# Designing an antibody against a MaoC family acyl dehydratase

Our target is an acyl dehydratase of the MaoC family. The site is a stretch of beta sheet with adjoining loops and a piece of helix, rich in charged and polar side chains.

Here is the target: MTTYFEDRSEGDTDRFGSYHVTEAEIVEFATTYDPQWFHTDPVRAESASIYGRLIASGWHTAAMTMRMLVDHRLRDAKALGALGVDDLRWPNPVFPGETLSVETEVVETRRSEGAPERGIVRTDVRTVDDTDETKLEMTPIVLYASREA

And here is our starting antibody Fv: VH: EVQLQESGPSLVKPSQTLSLTCSVTGDSVKNSGWSWIRKFPGNKLEYMGYIMKKGGTLYHPSLKSRISITRDTSKNQHYLQLSSVTTEDTATYYCANGRSFYWGEGTLVTVSA VL: DIVLTQSPATLSVTPGDSVSLSCRASQSVRNALHWYQQKSHESPRLLIKYASQLESGIPSRFSGSGSGTDFTLSINSVETEDFGMYFCQQNYEFPPTFGGGTKLEIK

Predicted complex (target, then binder):
């Protein structure tokens, strides 16, 4: 149940989540944090955007991804915090009405130098829609508590 | 339109390895993930495993020691191997897209001496 | 694993009747619950995805409702082509799991 550093192995994979994206949510997030017209104005986005529709802010896609990571992985983990995120990319836009899920693979585990009570786990994260189109890729760097002192 | 077709032996002896092929037409196998599912006598369905678009695999915990799912992009196929079979592995085997929304026709495999 | 419990196991009806099939999850799957029909000697056919989204090409007499742990598939005015097995499936967490099925049969 509780996940410690030692419970993560390189090559571990997972798939989870179901996040339904609404137009209202896209506008609400973007109005606060990324108020560009192609994220806030559905009518203008339909007529003038290169995508022909309203799209979510990339930062909103990252937030939705984080919510799924928390709900499925981090709520029962001894995560001490994140040191950063490598290689954040938004290959394809997120449209209203899409449903998102997450695939993960642990790519590196290492114990912190001089601190045997904790270790670092780097995980490749891919957020996809129901046609398996990739909406986000990133590699979070998360610090986990060790069972061992 | 994407189509999925299972192929392989219909009869396998206990202790042998069951090997099945899923042929994909209408799209490239590299463009998505792919699943294998089986249906036992009595209508019980079991999700066996999944190969991700990026090549990583996920397996049902009860099968993890004896299952392998692989793919060959040049042949546009993906494969199921299940080792050390017993009569309890008798089932209809389906390949499906990664979300398991669209399934092949299925192939009955009987494990019998 | 998330257990899905379908009821009833068998439902005998006359064409024209309206019916509801139940699927209950052992824990919340939010809206990640999908419904399939399987007729004799055929592969499963997706009817409803994400609890309530009717799949393209499926007749509008089918509908789905629910979220969390309690889900319902409804068939308004059953037709003779609707008889067969109905399964629910969750893909909220790995491994995806299936219900035991409801057999819809002619009375």
């Amino acid at each position: 149940m509780t996940t410690y550093f030692e419970d993560r192995s390189e090559g571990d994979t997972d798939r989870f989540g179901s996040y339904h994206v609404t137009e209202a949510e896209i506008v609400e997030f973007a109005t606060t944090y990324d108020p560009q017209w192609f994220h806030t104005d559905p009518v203008r986005a339909e007529s003038a955007s290169i995508y022909g529709r309203l799209i979510a802010s990339g930062w909103h896609t990252a937030a939705m991804t984080m919510r799924m990571l928390v709900d499925h992985r981090l709520r029962d983990a001894k995560a001490l915090g994140a040191l950063g995120v490598d290689d954040l990319r938004w290959p394809n836009p997120v449209f209203p009405g899409e449903t998102l899920s997450v695939e993960t693979e642990v790519v590196e585990t290492r114990r912190s130098e001089g601190a045997p009570e904790r270790g670092i786990v780097r995980t490749d994260v891919r957020t996809v829609d129901d046609t398996d189109e990739t909406k986000l890729e990133m590699t979070p760097i998360v610090l986990y508590a060790s069972r061992e002192a | 339109e994407v189509q999925l077709q299972e192929s392989g032996p219909s009869l396998v002896k206990p202790s042998q390895t069951l090997s099945l092929t899923c042929s994909v037409t209408g799209d490239s196998v590299k463009n998505s993930g792919w699943s294998w599912i089986r249906k036992f006598p009595g209508n019980k369905l079991e999700y066996m495993g999944y190969i991700m678009k990026k090549g990583g695999t996920l397996y049902h915990p009860s099968l993890k020691s004896r299952i392998s799912i692989t793919r060959d992009t040049s042949k546009n196929q993906h494969y199921l191997q299940l080792s050390s079979v017993t009569t309890e592995d008798t089932a209809t085997y389906y390949c499906a897209n990664g979300r398991s929304f669209y399934w092949g026709e299925g192939t009955l495999v009987t494990v019998s001496a | 694993d998330i257990v899905l419990t379908q009821s009833p196991a068998t439902l005998s009806v006359t064409p024209g009747d309206s019916v509801s099939l139940s699927c209950r999850a052992s824990q919340s799957v939010r809206n990640a619950l999908h419904w399939y029909q399987q007729k004799s000697h055929e592969s499963p056919r997706l009817l409803i995805k994400y609890a309530s989204q009717l799949e393209s090409g499926i007749p509008s007499r089918f509908s789905g409702s629910g979220s969390g742990t309690d889900f319902t598939l409804s068939i308004n005015s059953v037709e003779t082509e609707d008889f067969g097995m109905y399964f629910c499936q969750q893909n909220y967490e790995f491994p995806p799991t299936f219900g035991g099925g409801t057999k819809l049969e002619i009375k």

All structures and binding outcomes here are predicted computationally rather than measured. Antibody residues are labelled VH or VL, and residues without that label belong to the target. Numbering runs sequentially along each chain. Each round mutates the baseline, meaning the best design so far.

## Round 1: VH 33 and 99

We begin in VH, with G to L at position 33 and R to S at position 99. The glycine backbone hydrogen-bonds to D132. The arginine bonds to S101 and the D129 backbone, and rests against D130 and the similarly charged R15.

The calculation strongly disfavors the pair, and we keep the starting design. No reliable pose emerges, so we have no new contacts to read. Leucine may crowd D132, or serine may be too small to fill arginine's place.

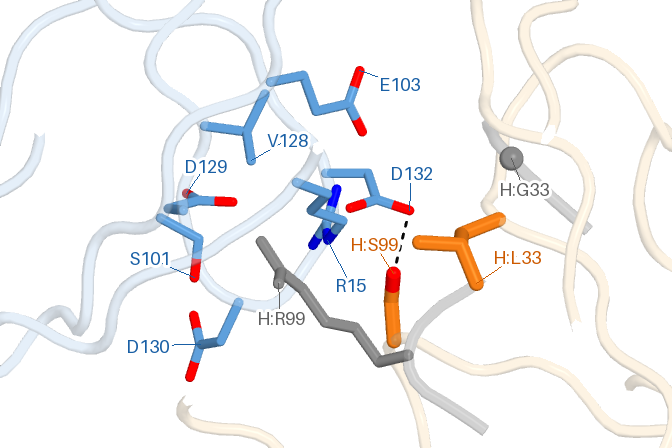
VH G to L at position 33 and R to S at position 99 near R15, S101 and D132, with old side chains gray, new ones orange and target residues blue. In every panel, a dashed line is a polar contact in that particular model; the text counts only contacts that most of the models share.

## Round 2: VH 50 and 58

Next come Y to D at position 50 and L to T at position 58, both in VH. The tyrosine touches and hydrogen-bonds to R15 and E103, while the leucine lies across T13, D14 and R15.

The modelled interface holds about level, and the baseline stands. Aspartate forms a salt bridge with R15 and threonine hydrogen-bonds to T13, but VH M52 loses its packing against T13, as does VH R99 against R15. Polar gains may roughly offset the lost contacts.

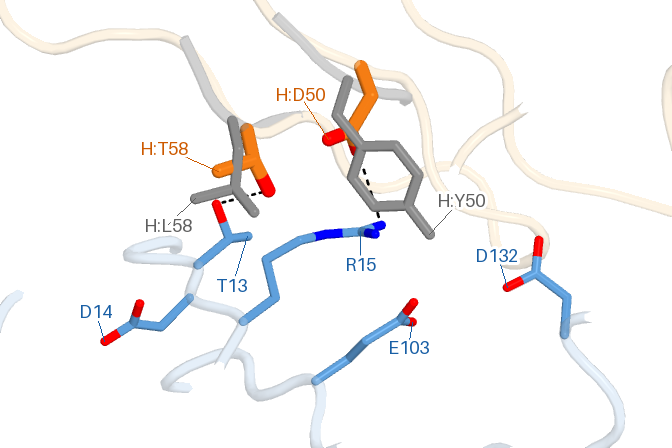
VH Y to D at position 50 and L to T at position 58, beside T13, R15 and E103.

## Round 3: VH 99

Now consider R to L at position 99 of VH, alone. Recall that this arginine bonds to S101 and D129 and touches D130, with its positive charge close to R15.

The modelled interface improves, giving us a new baseline. Leucine rests against R15 and gives up the hydrogen bonds, while VH S32 and VH Y50 lose some packing. Plausibly, in these surroundings, relieving the repulsion outweighs those losses.

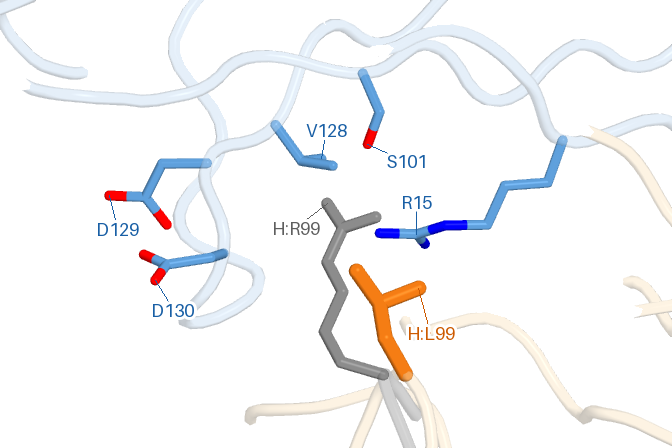
VH R to L at position 99, with R15, S101, D129 and D130.

## Round 4: VH 29 and VL 32

Here we pair V to I at position 29 of VH with A to S at position 32 of VL. The valine has no lasting target contact, and the alanine only grazes S18.

This pair is heavily disfavored and is dropped. Yet serine hydrogen-bonds to S18, VL E93 bonds to H72, and VH S32 settles against D132, while isoleucine stays out of the interface. The contacts do not explain the result.

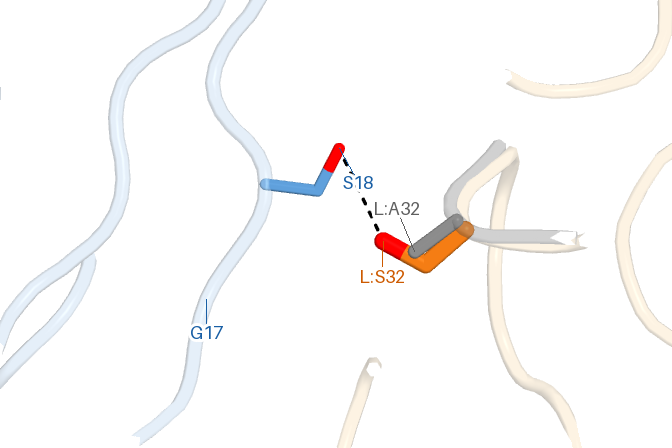
VL A to S at position 32, beside G17 and S18.

## Round 5: VL 31 and 93

In VL, take N to L at position 31 and E to W at position 93. The asparagine hydrogen-bonds to S18, and the glutamate lightly brushes R15, F16 and H72.

The modelled interface deteriorates sharply, so neither mutation survives. The antibody cannot be placed with confidence. Leucine's side chain cannot hydrogen-bond, and tryptophan may be too bulky for this polar edge, so either could be responsible.

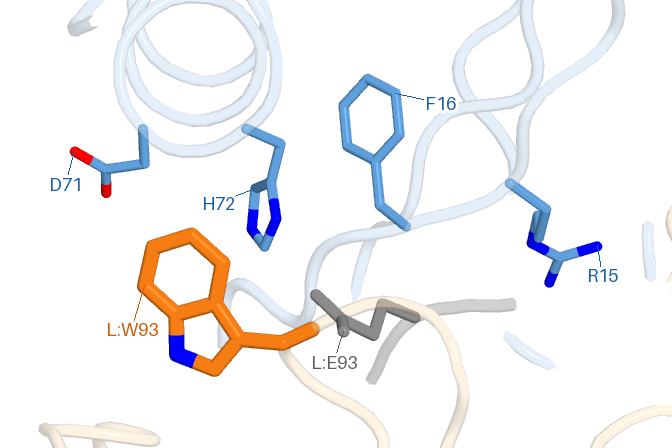
VL E to W at position 93, near R15, F16, D71 and H72.

## Round 6: VH 101 and VL 94

The mutations are F to T at position 101 of VH and F to L at position 94 of VL. VH F101 just reaches D130, and VL F94 shares a backbone-to-backbone hydrogen bond with R15.

The baseline stays, because the calculation disfavors this variant by a wide margin. Again there is no dependable pose. Leucine could make the same backbone bond, so perhaps one or both rings help support the antibody's loops.

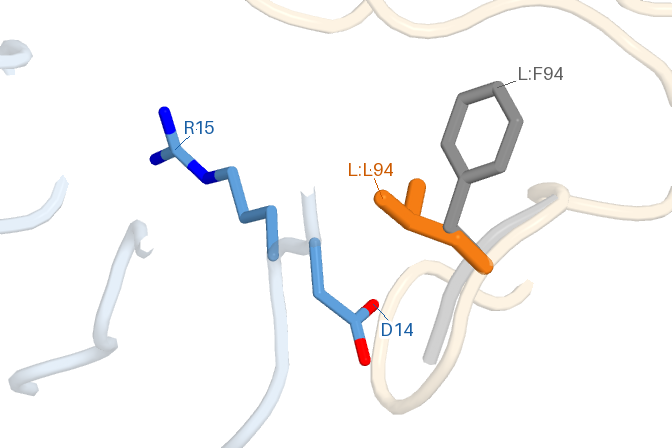
VL F to L at position 94, beside D14 and R15.

## Round 7: VH 50 and VL 93

We turn to Y to F at position 50 of VH and E to D at position 93 of VL. The tyrosine leans on R15 and bonds to it and E103. The glutamate skims R15, F16 and H72.

The calculation has no real preference, and we retain the baseline. Phenylalanine keeps the R15 packing without the hydrogen bonds, and aspartate touches H72 and forms a salt bridge with R73. VH L99 also shifts from R15 to D130. Losses and gains may cancel.

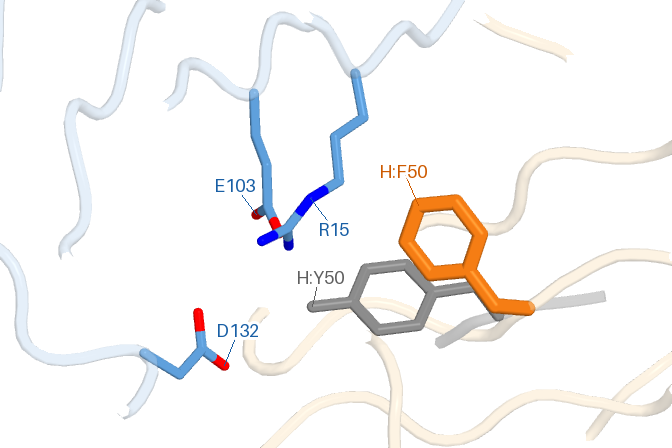
VH Y to F at position 50, with R15, E103 and D132.

## Round 8: VH 58

What about L to Y at position 58 of VH? This leucine covers the strand running through T13, D14 and R15.

We see a large deterioration in the modelled interface, and leucine stays. Tyrosine scarcely reaches T13, and VH K54 loses its packing against R126, although VH L99, VL E93 and VL F94 gain contacts. The ring is probably too large here, which fits the smaller threonine being tolerated in round 2.

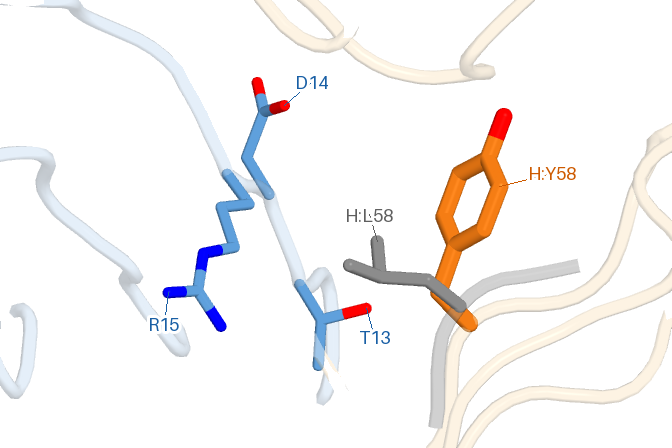
VH L to Y at position 58, alongside T13, D14 and R15.

## Round 9: VH 32

This round makes S to N at position 32 of VH, where serine has only glancing contact with D132.

The modelled interface is essentially unchanged, and we keep serine. Asparagine merely brushes T131 and D132, so exchanging these neutral polar side chains seems to matter little.

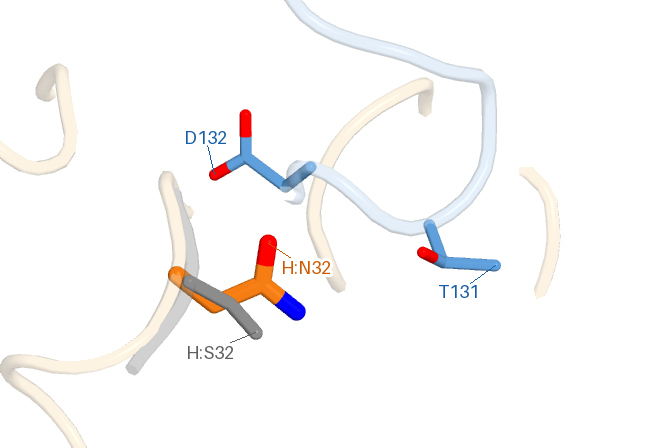
VH S to N at position 32, near T131 and D132.

## Round 10: VH 32 and VL 30

Now we combine S to D at position 32 of VH with R to K at position 30 of VL. The serine grazes D132, while the arginine forms a salt bridge with D71 near the positive R67.

The calculation disfavors the combination, and it is set aside. Lysine reproduces arginine's contacts, but aspartate puts a negative charge beside D132. Since neutral asparagine is tolerated there, repulsion is the likelier cause, though we cannot exclude the lysine.

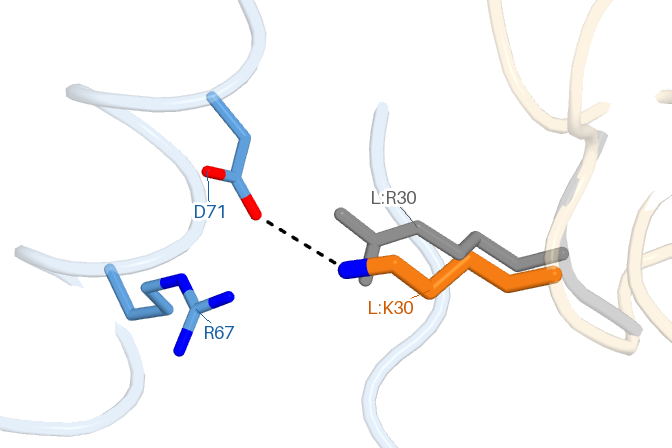
VL R to K at position 30, with R67 and D71.

## Round 11: VH 98 and VL 96

Consider G to S at position 98 of VH together with P to D at position 96 of VL. Neither original residue touches the target consistently.

This pair is favored by the calculation and becomes the baseline. Aspartate forms a salt bridge with R15, which also hydrogen-bonds to the serine backbone and to framework residue VH Y47. VH Y50 loses its bond to R15 but gains packing against E103, and VH L99 moves from R15 to D130. Surrounding R15 with an opposite charge and hydrogen-bond acceptors probably helps, although the mutations are not tested separately.

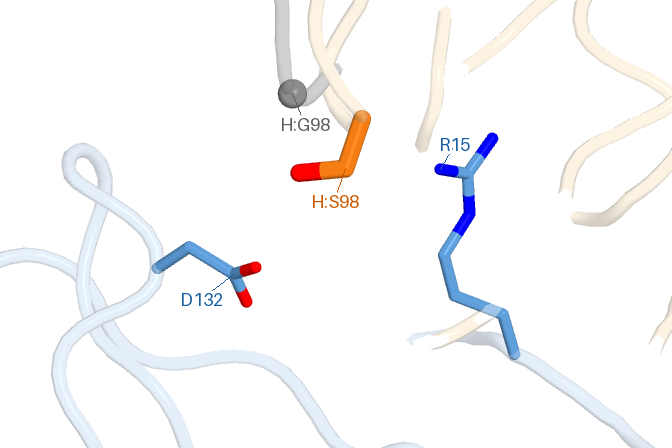
VH G to S at position 98, with R15 and D132.

## Round 12: VH 50 and 52

In VH, we make Y to H at position 50 and M to R at position 52. The tyrosine touches R15 and E103, hydrogen-bonding to the latter, and the methionine lies against T13 and E103.

The modelled interface deteriorates greatly, and both mutations are discarded. Histidine retains only the R15 contact. Arginine keeps methionine's packing and adds salt bridges to E103 and E105, but approaches the positive R126. That repulsion, the lost tyrosine bond or the cost of burying charge may outweigh the bridges.

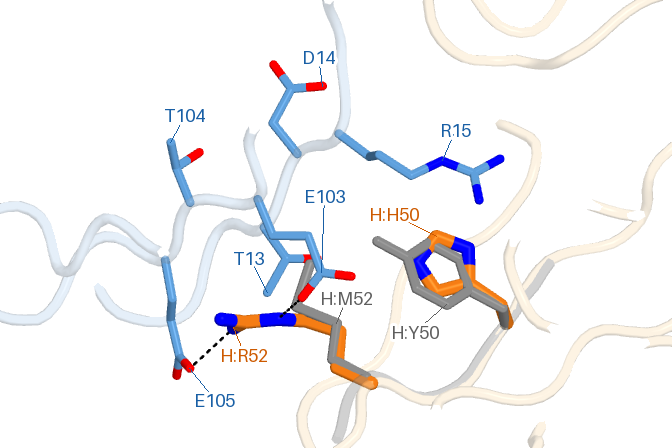
VH Y to H at position 50 and M to R at position 52, near T13, R15, E103 and E105.

## Round 13: VL 93

We revisit E to D at position 93 of VL, this time alone. In the current baseline, glutamate touches and hydrogen-bonds to H72 and forms a salt bridge with R73.

The mutation is neither favored nor disfavored, so glutamate remains. Aspartate loses the packing but preserves the hydrogen bond and salt bridge, suggesting that either acid serves.

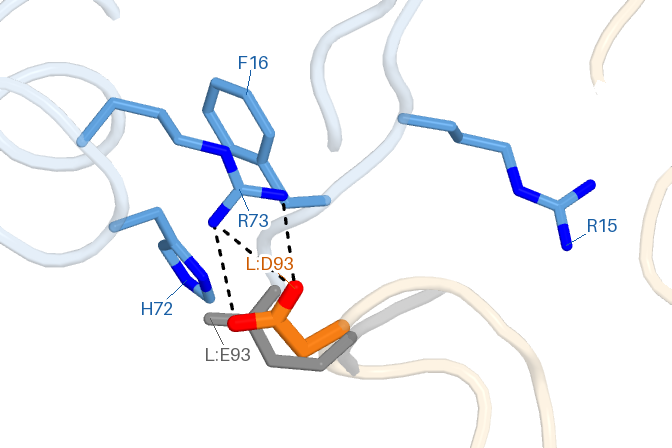
VL E to D at position 93, beside H72 and R73.

## Round 14: VH 99 and 100

Here VH receives L to R at position 99 and S to A at position 100. The leucine rests against D130, and the serine has no persistent target contact.

The modelled interface improves, and both mutations are kept. Arginine touches D130 and recovers its bonds to S101 and the D129 backbone, while alanine forms no lasting contact. VH S98 now bonds to D132, VH F101 meets D130, and VH K53 leaves R126 to bond with the D132 backbone.

How does this square with round 3? Arginine still sits near R15, but VL D96 may now offset that charge. Alanine could also contribute by adjusting the loop, so arginine cannot take sole credit.

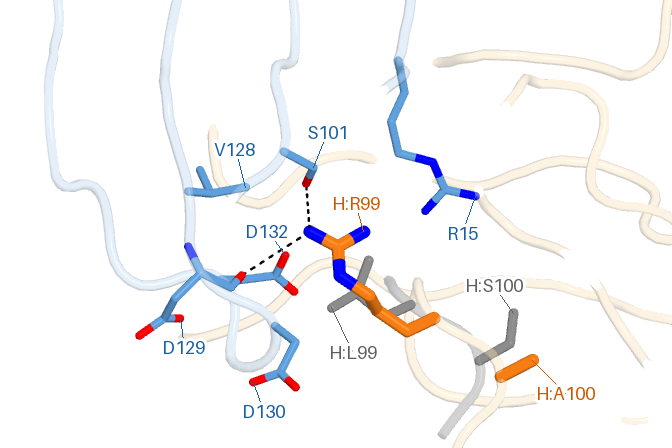
VH L to R at position 99 and S to A at position 100, with R15, S101, D129, D130 and D132.

## What this target wants

The best design comes from round 14. It is strongly favored over the start, and its interface is predicted with confidence. Its net mutations are G to S at position 98 and S to A at position 100 in VH, and P to D at position 96 in VL.

Here is its sequence: VH: EVQLQESGPSLVKPSQTLSLTCSVTGDSVKNSGWSWIRKFPGNKLEYMGYIMKKGGTLYHPSLKSRISITRDTSKNQHYLQLSSVTTEDTATYYCANSRAFYWGEGTLVTVSA VL: DIVLTQSPATLSVTPGDSVSLSCRASQSVRNALHWYQQKSHESPRLLIKYASQLESGIPSRFSGSGSGTDFTLSINSVETEDFGMYFCQQNYEFPDTFGGGTKLEIK

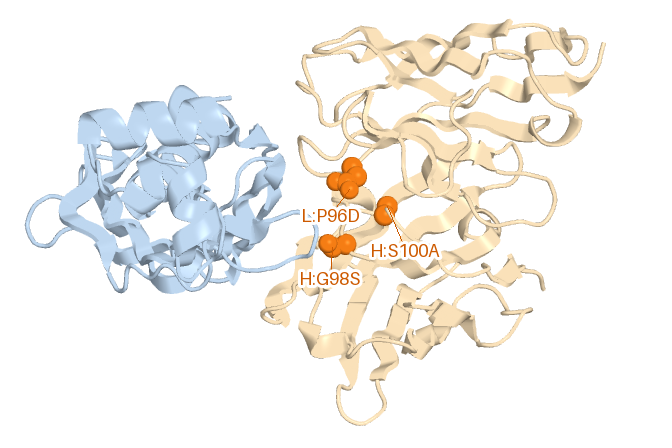
The final complex, with the target pale blue, the antibody pale orange and side chains that differ from the start as orange spheres.

The predictions favor a binder that surrounds R15, with an acid at VL 96, hydrogen bonds from VH Y47 and the VH S98 backbone, and packing from VH Y50 and VH L58. In that setting, with alanine next door, arginine at VH 99 suits S101 and D129. The target's acidic loop takes a salt bridge from VL K49 to D130, aromatic packing from VH F101 and VL Y50, and hydrogen bonds to D132 from VH G33, VH K53 and VH S98. At the other edge, VL N31 and VL Y92 engage G17, S18 and H72, and either acid at VL 93 pairs with R73.

The predictions argue against a bulky ring at VH 58. Less certainly, because these mutations come in pairs, they disfavor an acid at VH 32, arginine at VH 52, large hydrophobic replacements at VH 33, VL 31 or VL 93, and losing the rings at VH 101 and VL 94. Above all, they favor charges that suit their neighbors, since an added salt bridge or hydrogen bond does not guarantee a better modelled interface.